Designing a minibinder against a polymerase beta domain protein

A tyrosine near the start of a helix was the most distinctive residue of this site, with several binder side chains gathered around its ring. The target was a polymerase beta domain protein region from the Microgenomates group, and the binder had 75 residues.

Target sequence: MRAVDKEEIKKRITENKDKLREFGVTKIGVFGSYVRNEQKKDSDIDLLVNFEEGKKTYRNFYNLAAFAEEVLGAEVDLLTPQSVSPYILPHIEKDIDYVQITN

Starting binder: NEEEREYIFRIIKYFPALLPYKPGQPPAEELAEKILEKYGLNLEKILEELRRIAKARGEEGEKAFEELVEFLKDQ

Folding the sequences together gives this model.
Amino acid sequence: MRAVDKEEIKKRITENKDKLREFGVTKIGVFGSYVRNEQKKDSDIDLLVNFEEGKKTYRNFYNLAAFAEEVLGAEVDLLTPQSVSPYILPHIEKDIDYVQITN
Amino acid sequence: NEEEREYIFRIIKYFPALLPYKPGQPPAEELAEKILEKYGLNLEKILEELRRIAKARGEEGEKAFEELVEFLKDQ
């Protein structure tokens, strides 16, 4: 079932912390239309993901993306801080809403 | 088949998002659209293009491509 807003997205992420830790995720941030409550019914969910050192691998990224789409019931746009322009990243981080996965 | 198509599409969509940022390069989503438009789901040609793109992103890009290849061997 599709997550309809930021609150539901964060809830489902929190409910699945153990699995996310298996992929090496340290935190996940919601940004874009969902963080601004401007999402439409068919909006992709924008997520910024941090991995612990040595865990940012294609296998973990692929499995994380597939898992996130299943859990959230929607397509996700999954980014890492390293793949985002340093001129854009600060603007994303102004509005981003993080869920901490590890302490 | 449908599972194979989804698998290949996810490679096109997700791999560019692991590459380090490079000024003047299109965002990962735009790269995915261009690759799909040009090569469809021809995995061999897709991998050749991803390798070229990854090499242009330096050591981190080349490492990411090696990880993609290792992932595919496990499938």

That tyrosine, Tyr58, lay with Phe61 and Tyr62 in an aromatic patch. The target also offered basic Lys56 and Arg59, acidic Glu69, Glu75 and Asp77, and a stretch from Gln82 to Pro86. The binder met these mainly through helix 1, the following loop and helix 4.

All structures and binding effects described here came from computer modelling, and none was measured. Substitutions were made in the binder, and each design was compared with its parent, the best design up to that point.

1. I11A/L68D was predicted to be harmful. Ala11 in helix 1 gained a backbone hydrogen bond to target Tyr58, while Asp68 in helix 4 lay against that tyrosine as leucine had. A carboxylate probably suited the ring less well, but the binder also shifted and lost its Lys13 salt bridge to target Glu69, so the cause was uncertain.

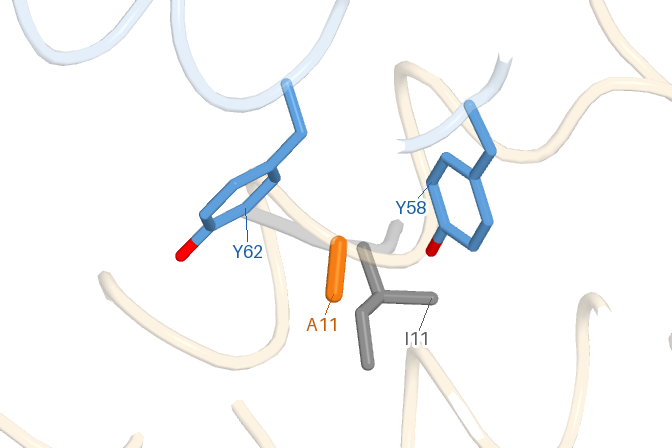
I11A near target Tyr58 and Tyr62, with the old side chain gray, the new one orange and target residues blue. These views use one predicted model apiece and draw its polar contacts as dashes; some don't hold up in repeat predictions, and the text doesn't count them.

2. With L18E, predicted affinity decreased sharply. Leu18 in helix 1 had rested against target Lys56, Tyr58 and Phe61, and with glutamate the binder could no longer be placed reliably. This largely nonpolar niche probably accepted a charge poorly, despite the nearby lysine.

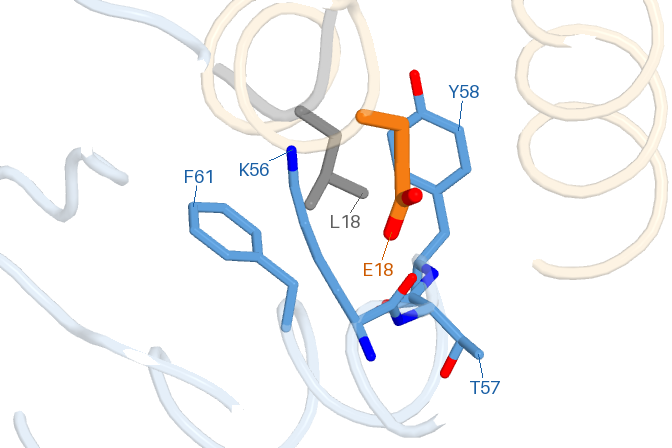
L18E with target Lys56, Thr57, Tyr58 and Phe61.

3. A56E/E67Q was predicted to stabilize the complex and became the parent. Binder position 56, in helix 3, had no lasting contact before or after. Gln67 in helix 4 stayed against target Thr57 but lost the hydrogen bond to the Tyr58 backbone. Elsewhere, binder Lys13 gained a salt bridge to target Asp77 and Leu18 reached Thr57. The local contacts did not explain the gain.

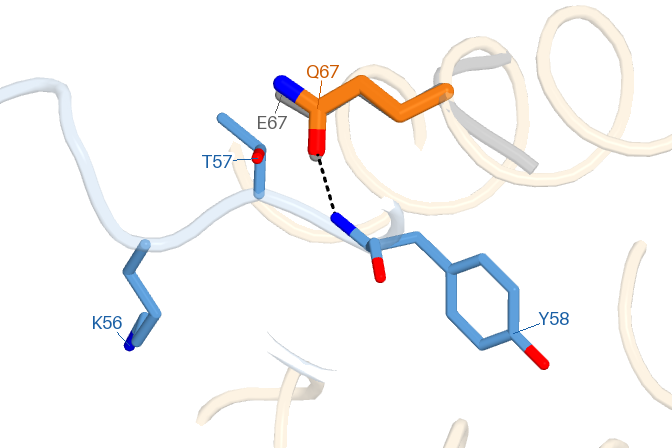
E67Q with target Lys56, Thr57 and Tyr58.

4. Computed binding went down with P16L/L18D/L19K/E29L. Asp18 formed a salt bridge with target Lys56 and still met Phe61, but gave up Thr57 and Tyr58. Leu29 in helix 2 lost the glutamate's contacts with target Val84, Ser85 and Ile88, while binder positions 16 and 19 remained peripheral. The ion pair may have been poor compensation for nonpolar contact, though no single substitution could be blamed.

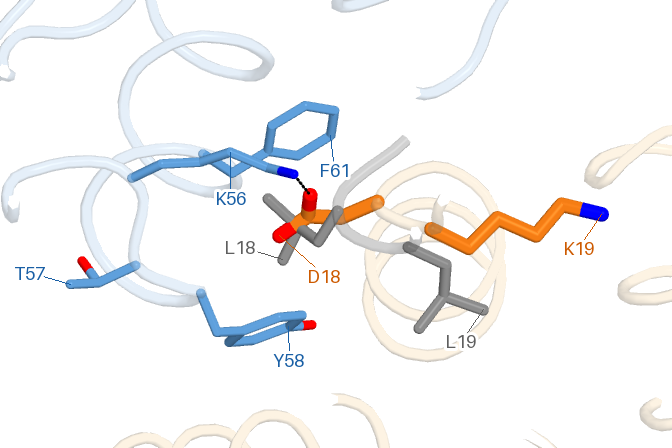
L18D and L19K with target Lys56, Thr57, Tyr58 and Phe61.

5. R10M/Y21S/F71Y/D74T was predicted to be severely damaging, leaving no dependable model of the complex. It removed the partners in two salt bridges, binder Arg10 with target Glu69 and binder Asp74 with target Arg59. It also took the loop's Tyr21 ring away from target Ser85 and Pro86, and added a hydroxyl to Phe71 in helix 4. Any of these could have contributed.

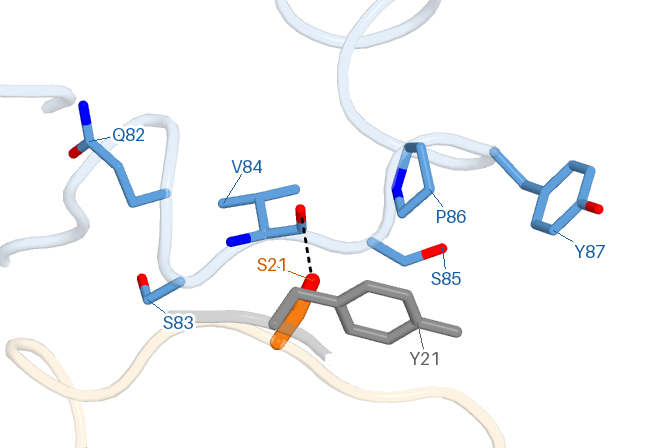
Y21S beside the target stretch from Gln82 to Tyr87.

6. Predicted affinity fell steeply with I11W/P27A/E29D/F71L, and the binding arrangement became uncertain. In the parent, Phe71 had covered target Tyr58, Arg59 and Tyr62, Pro27 and Glu29 had met Ser85, and Ile11 had only grazed Tyr58. Leucine may have covered too little, or tryptophan may have crowded the interface.

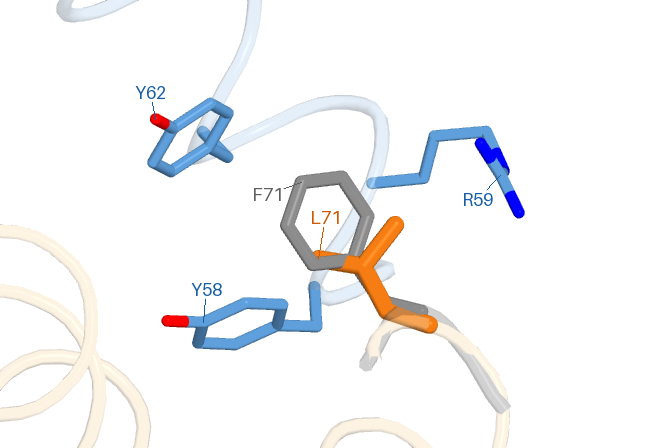
F71L with target Tyr58, Arg59 and Tyr62.

7. I11Y/F15M was predicted to be tolerated, with little net change, and the parent was kept. Tyr11 gained contact with target Tyr62 and a backbone hydrogen bond to Tyr58, while Met15 took over the phenylalanine's place against Tyr58. Binder Lys13 lost its links to target Val76 and Asp77. A flexible nonpolar chain apparently could substitute for the ring at 15.

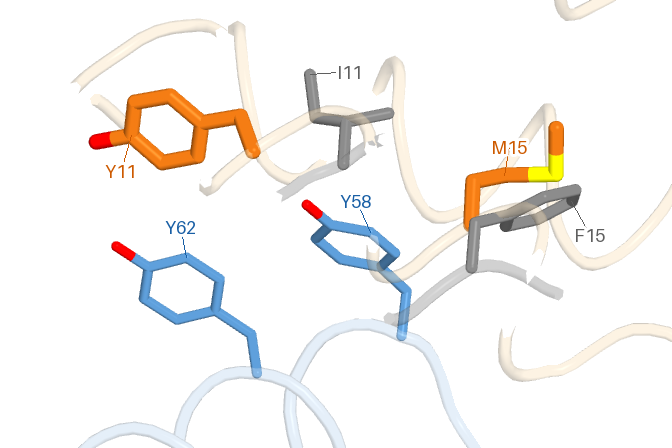
I11Y and F15M with target Tyr58 and Tyr62.

8. K13G alone was predicted to destabilize the complex greatly. Lys13 had formed salt bridges with target Glu75 and Asp77 and a hydrogen bond to the Val76 backbone, and without it no convincing bound arrangement emerged. Glycine removed a positive charge facing an acidic patch and may also have weakened helix 1.

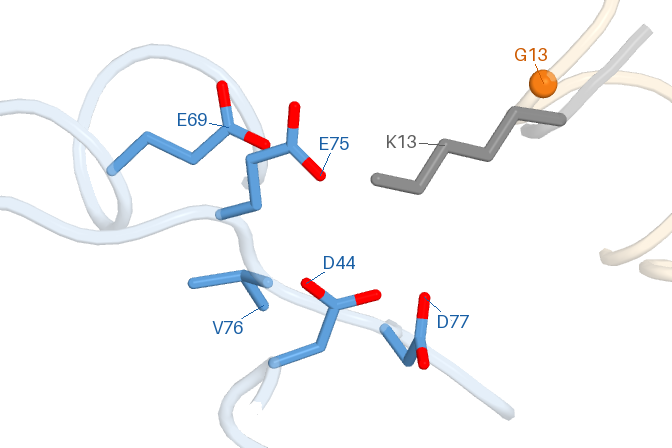
K13G with target Asp44, Glu69, Glu75, Val76 and Asp77.

9. L18F raised predicted affinity substantially and was carried forward. Phe18 touched the same target residues as leucine: Lys56, Thr57, Tyr58 and Phe61. Its larger, flat side chain probably filled the niche more completely and suited the neighboring rings. Further along helix 1, Tyr7 gained contact with target Tyr62, and Arg10 and Tyr14 reached Ala66.

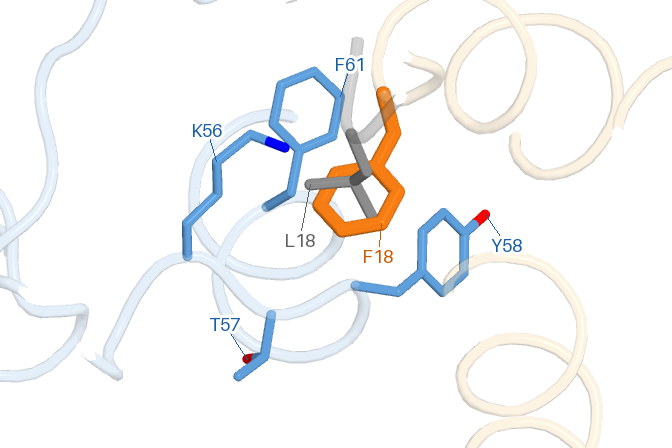
L18F with target Lys56, Thr57, Tyr58 and Phe61.

10. Computed binding went far down with F15V/F71V. Val15 still met target Tyr58, and Val71 still met Tyr58, Arg59 and Tyr62, but the helix 1 contacts gained at Tyr7 and Arg10 disappeared. Valine covers less surface than phenylalanine and favors helices less, so the same partners may have concealed a looser fit.

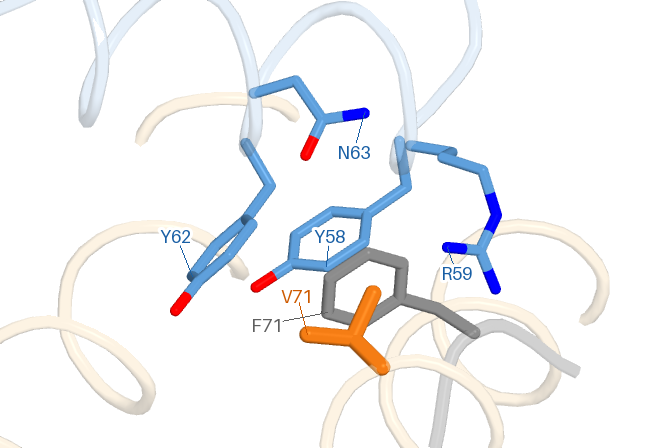
F71V with target Tyr58, Arg59, Tyr62 and Asn63.

11. E29D was predicted to be harmless but brought no gain. The shorter side chain withdrew a negative charge from near target Asp77, while binder Glu60 lost its salt bridge to target Lys56. The effects may have cancelled, or both may have been small.

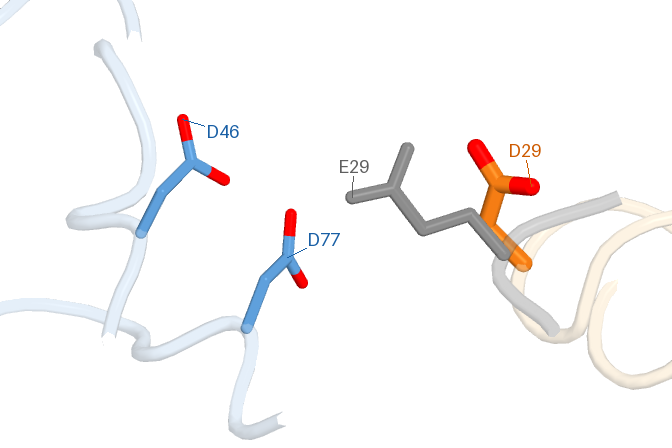
E29D with target Asp46 and Asp77.

12. Y21I left predicted affinity about level, and tyrosine was retained. Isoleucine kept the backbone-to-backbone hydrogen bond with target Gln82 and the contacts with Ser83 and Val84, but lost Ser85 and Pro86. The ring's extra reach therefore seemed dispensable.

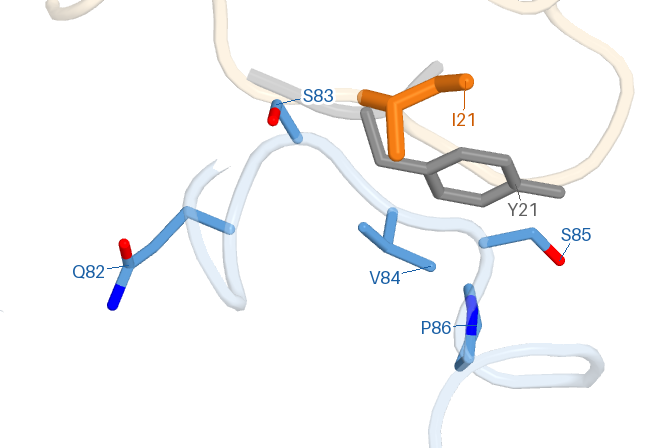
Y21I beside target Gln82 through Pro86.

13. I11V/Y14R/P16L/Q25A was predicted to be advantageous and became the new parent. Arg14 exchanged the tyrosine's hydrogen bond to target Glu69 for a salt bridge, keeping contact with Tyr62, Ala65 and Ala66 but losing Phe61. Val11 settled against target Tyr62 and made a backbone hydrogen bond to Tyr58. Leu16 and Ala25 had no consistent target partners, although removing a proline may have steadied helix 1. The credit belonged to the set.

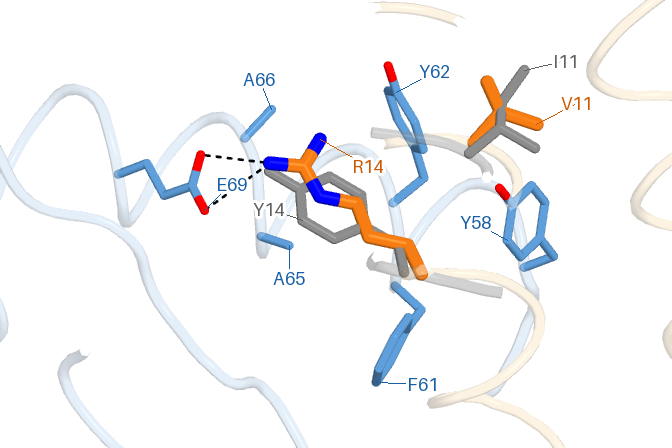
Y14R and I11V with target Tyr58, Phe61, Tyr62, Ala65, Ala66 and Glu69.

14. With P20T, computed binding hardly moved, and the parent stood. Both side chains merely brushed target Gln82 and Ser83, suggesting that this loop position contributed little.

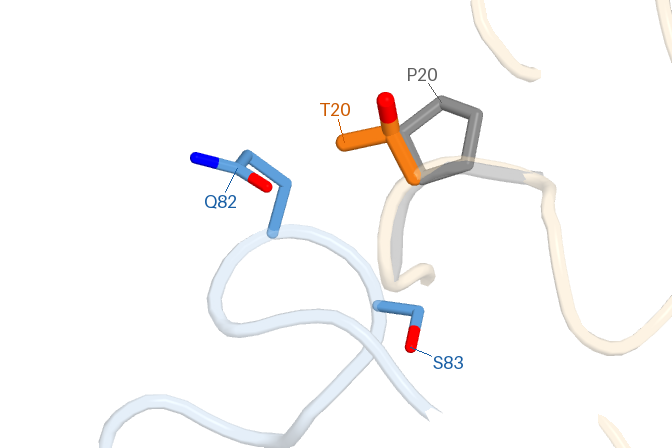
P20T with target Gln82 and Ser83.

15. R10K/F15Y was predicted to be neutral and was not kept. Lys10 formed salt bridges with target Glu69 and Glu75, where arginine had made only slight contact, and Tyr15 stayed against Tyr58. Exposed ion pairs compete with water, which may explain why the new ones added nothing evident.

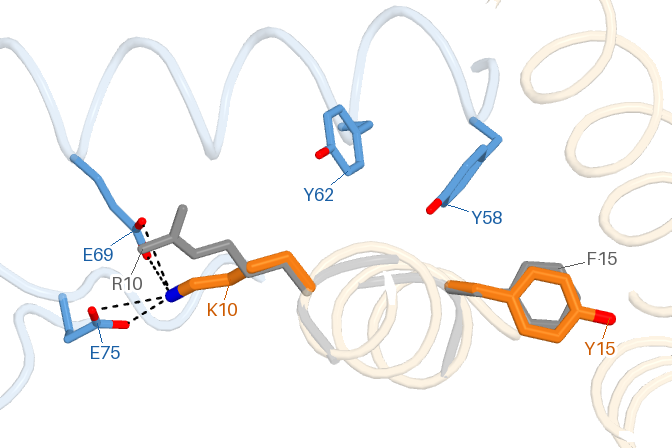
R10K and F15Y with target Tyr58, Tyr62, Glu69 and Glu75.

16. Predicted affinity was essentially unchanged by R14M, so arginine remained. Methionine lost the salt bridge to target Glu69 and the contact with Ala66, but lay against Phe61, Tyr62 and Ala65. Nonpolar contact apparently served as well as charge here, which cautioned against attributing the gain in design 13 to that salt bridge.

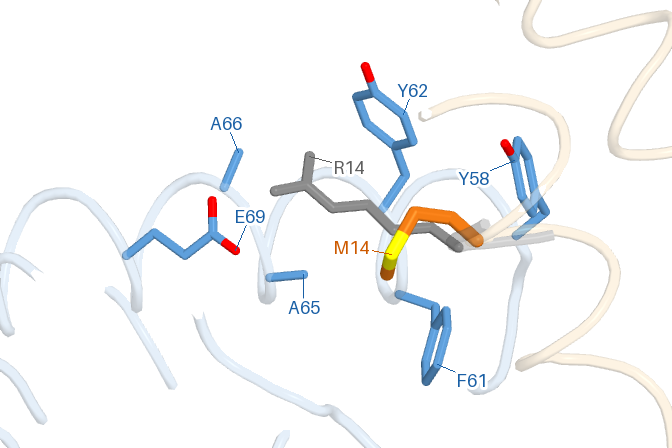
R14M with target Tyr58, Phe61, Tyr62, Ala65, Ala66 and Glu69.

17. V11I/E56A was predicted to be tolerated without benefit, and the parent stayed. Ile11 made the same contacts as valine with target Tyr58 and Tyr62, and binder position 56 still had no regular partner. Since both substitutions restored starting residues, neither Val11 nor Glu56 appeared essential to the earlier gains.

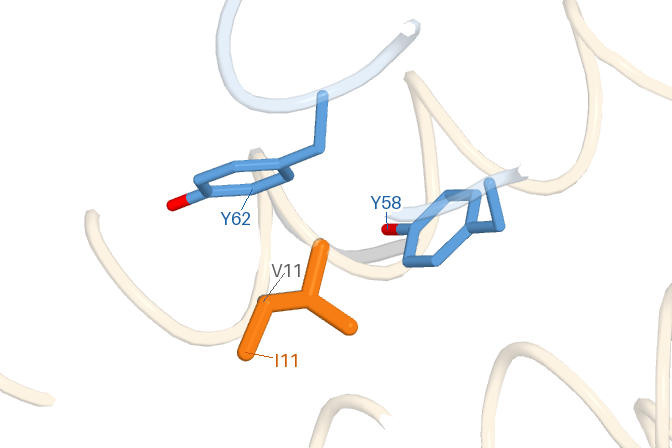
V11I with target Tyr58 and Tyr62.

18. R10W/R14H/F18Y/Y21Q was predicted to be very harmful. Trp10 spread over target Tyr62, Ala65, Ala66 and Glu69, while His14 met Phe61 and Ala65 but lost the Glu69 salt bridge. Tyr18 kept the phenylalanine's contacts and added hydrogen bonds to the target backbone at Lys56 and Tyr58, and Gln21 lost only Pro86. The contacts did not account for so large a loss, although burying a hydroxyl at 18 may have been costly.

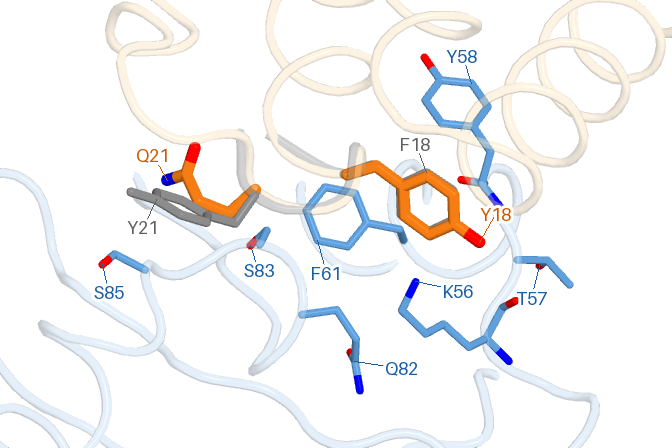
F18Y and Y21Q with target Lys56, Thr57, Tyr58, Phe61, Gln82, Ser83 and Ser85.

19. Predicted affinity decreased with F18R/E60D. Arg18 hydrogen-bonded to the backbone of target Lys56 and still met Phe61, but lost Thr57 and Tyr58 and brought a positive charge near the lysine. Asp60 in helix 4 lost the glutamate's salt bridge to that same lysine. Both substitutions plausibly contributed.

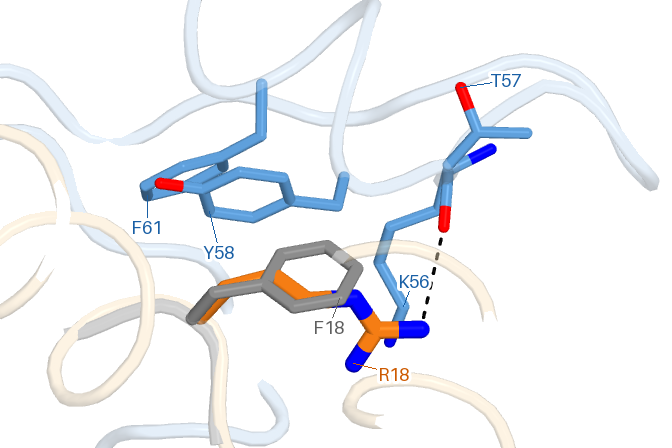
F18R with target Lys56, Thr57, Tyr58 and Phe61.

Design 13 was the best overall, with predicted affinity far above the start and a confidently modelled interface. It carried I11V/Y14R/P16L/L18F/Q25A/A56E/E67Q.

Final binder: NEEEREYIFRVIKRFLAFLPYKPGAPPAEELAEKILEKYGLNLEKILEELRRIAKERGEEGEKAFEQLVEFLKDQ

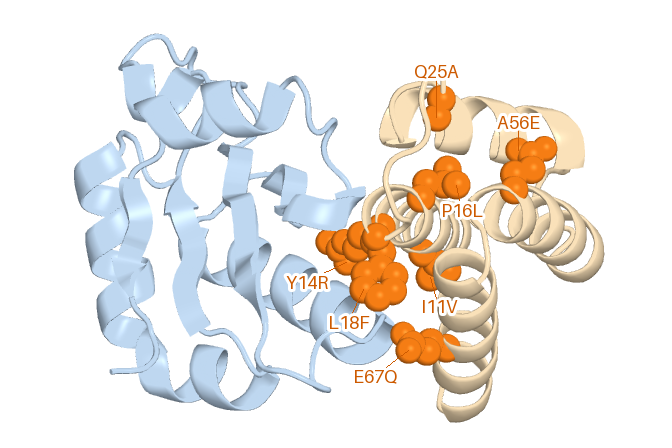
The final complex, with the target pale blue, the binder pale orange and side chains that differ from the start as orange spheres.

The predictions favored nonpolar coverage of the target's aromatic patch. The clearest preference was for phenylalanine at binder position 18, against target Lys56, Thr57, Tyr58 and Phe61. They also favored keeping Phe71 over target Tyr58, Arg59 and Tyr62, although it was never changed alone, and keeping Lys13 facing the acidic patch around target Asp77.

Other binder positions allowed more choice: phenylalanine, tyrosine or methionine at 15, valine or isoleucine at 11, arginine or methionine at 14, and tyrosine or isoleucine at 21, where the backbone bonded to target Gln82. The predictions argued against a charge at 18, glycine at 13 and, less directly, aspartate at 68 or shrinking the side chains at 15 and 71 together. Extra salt bridges and hydrogen bonds did not by themselves assure better predicted binding.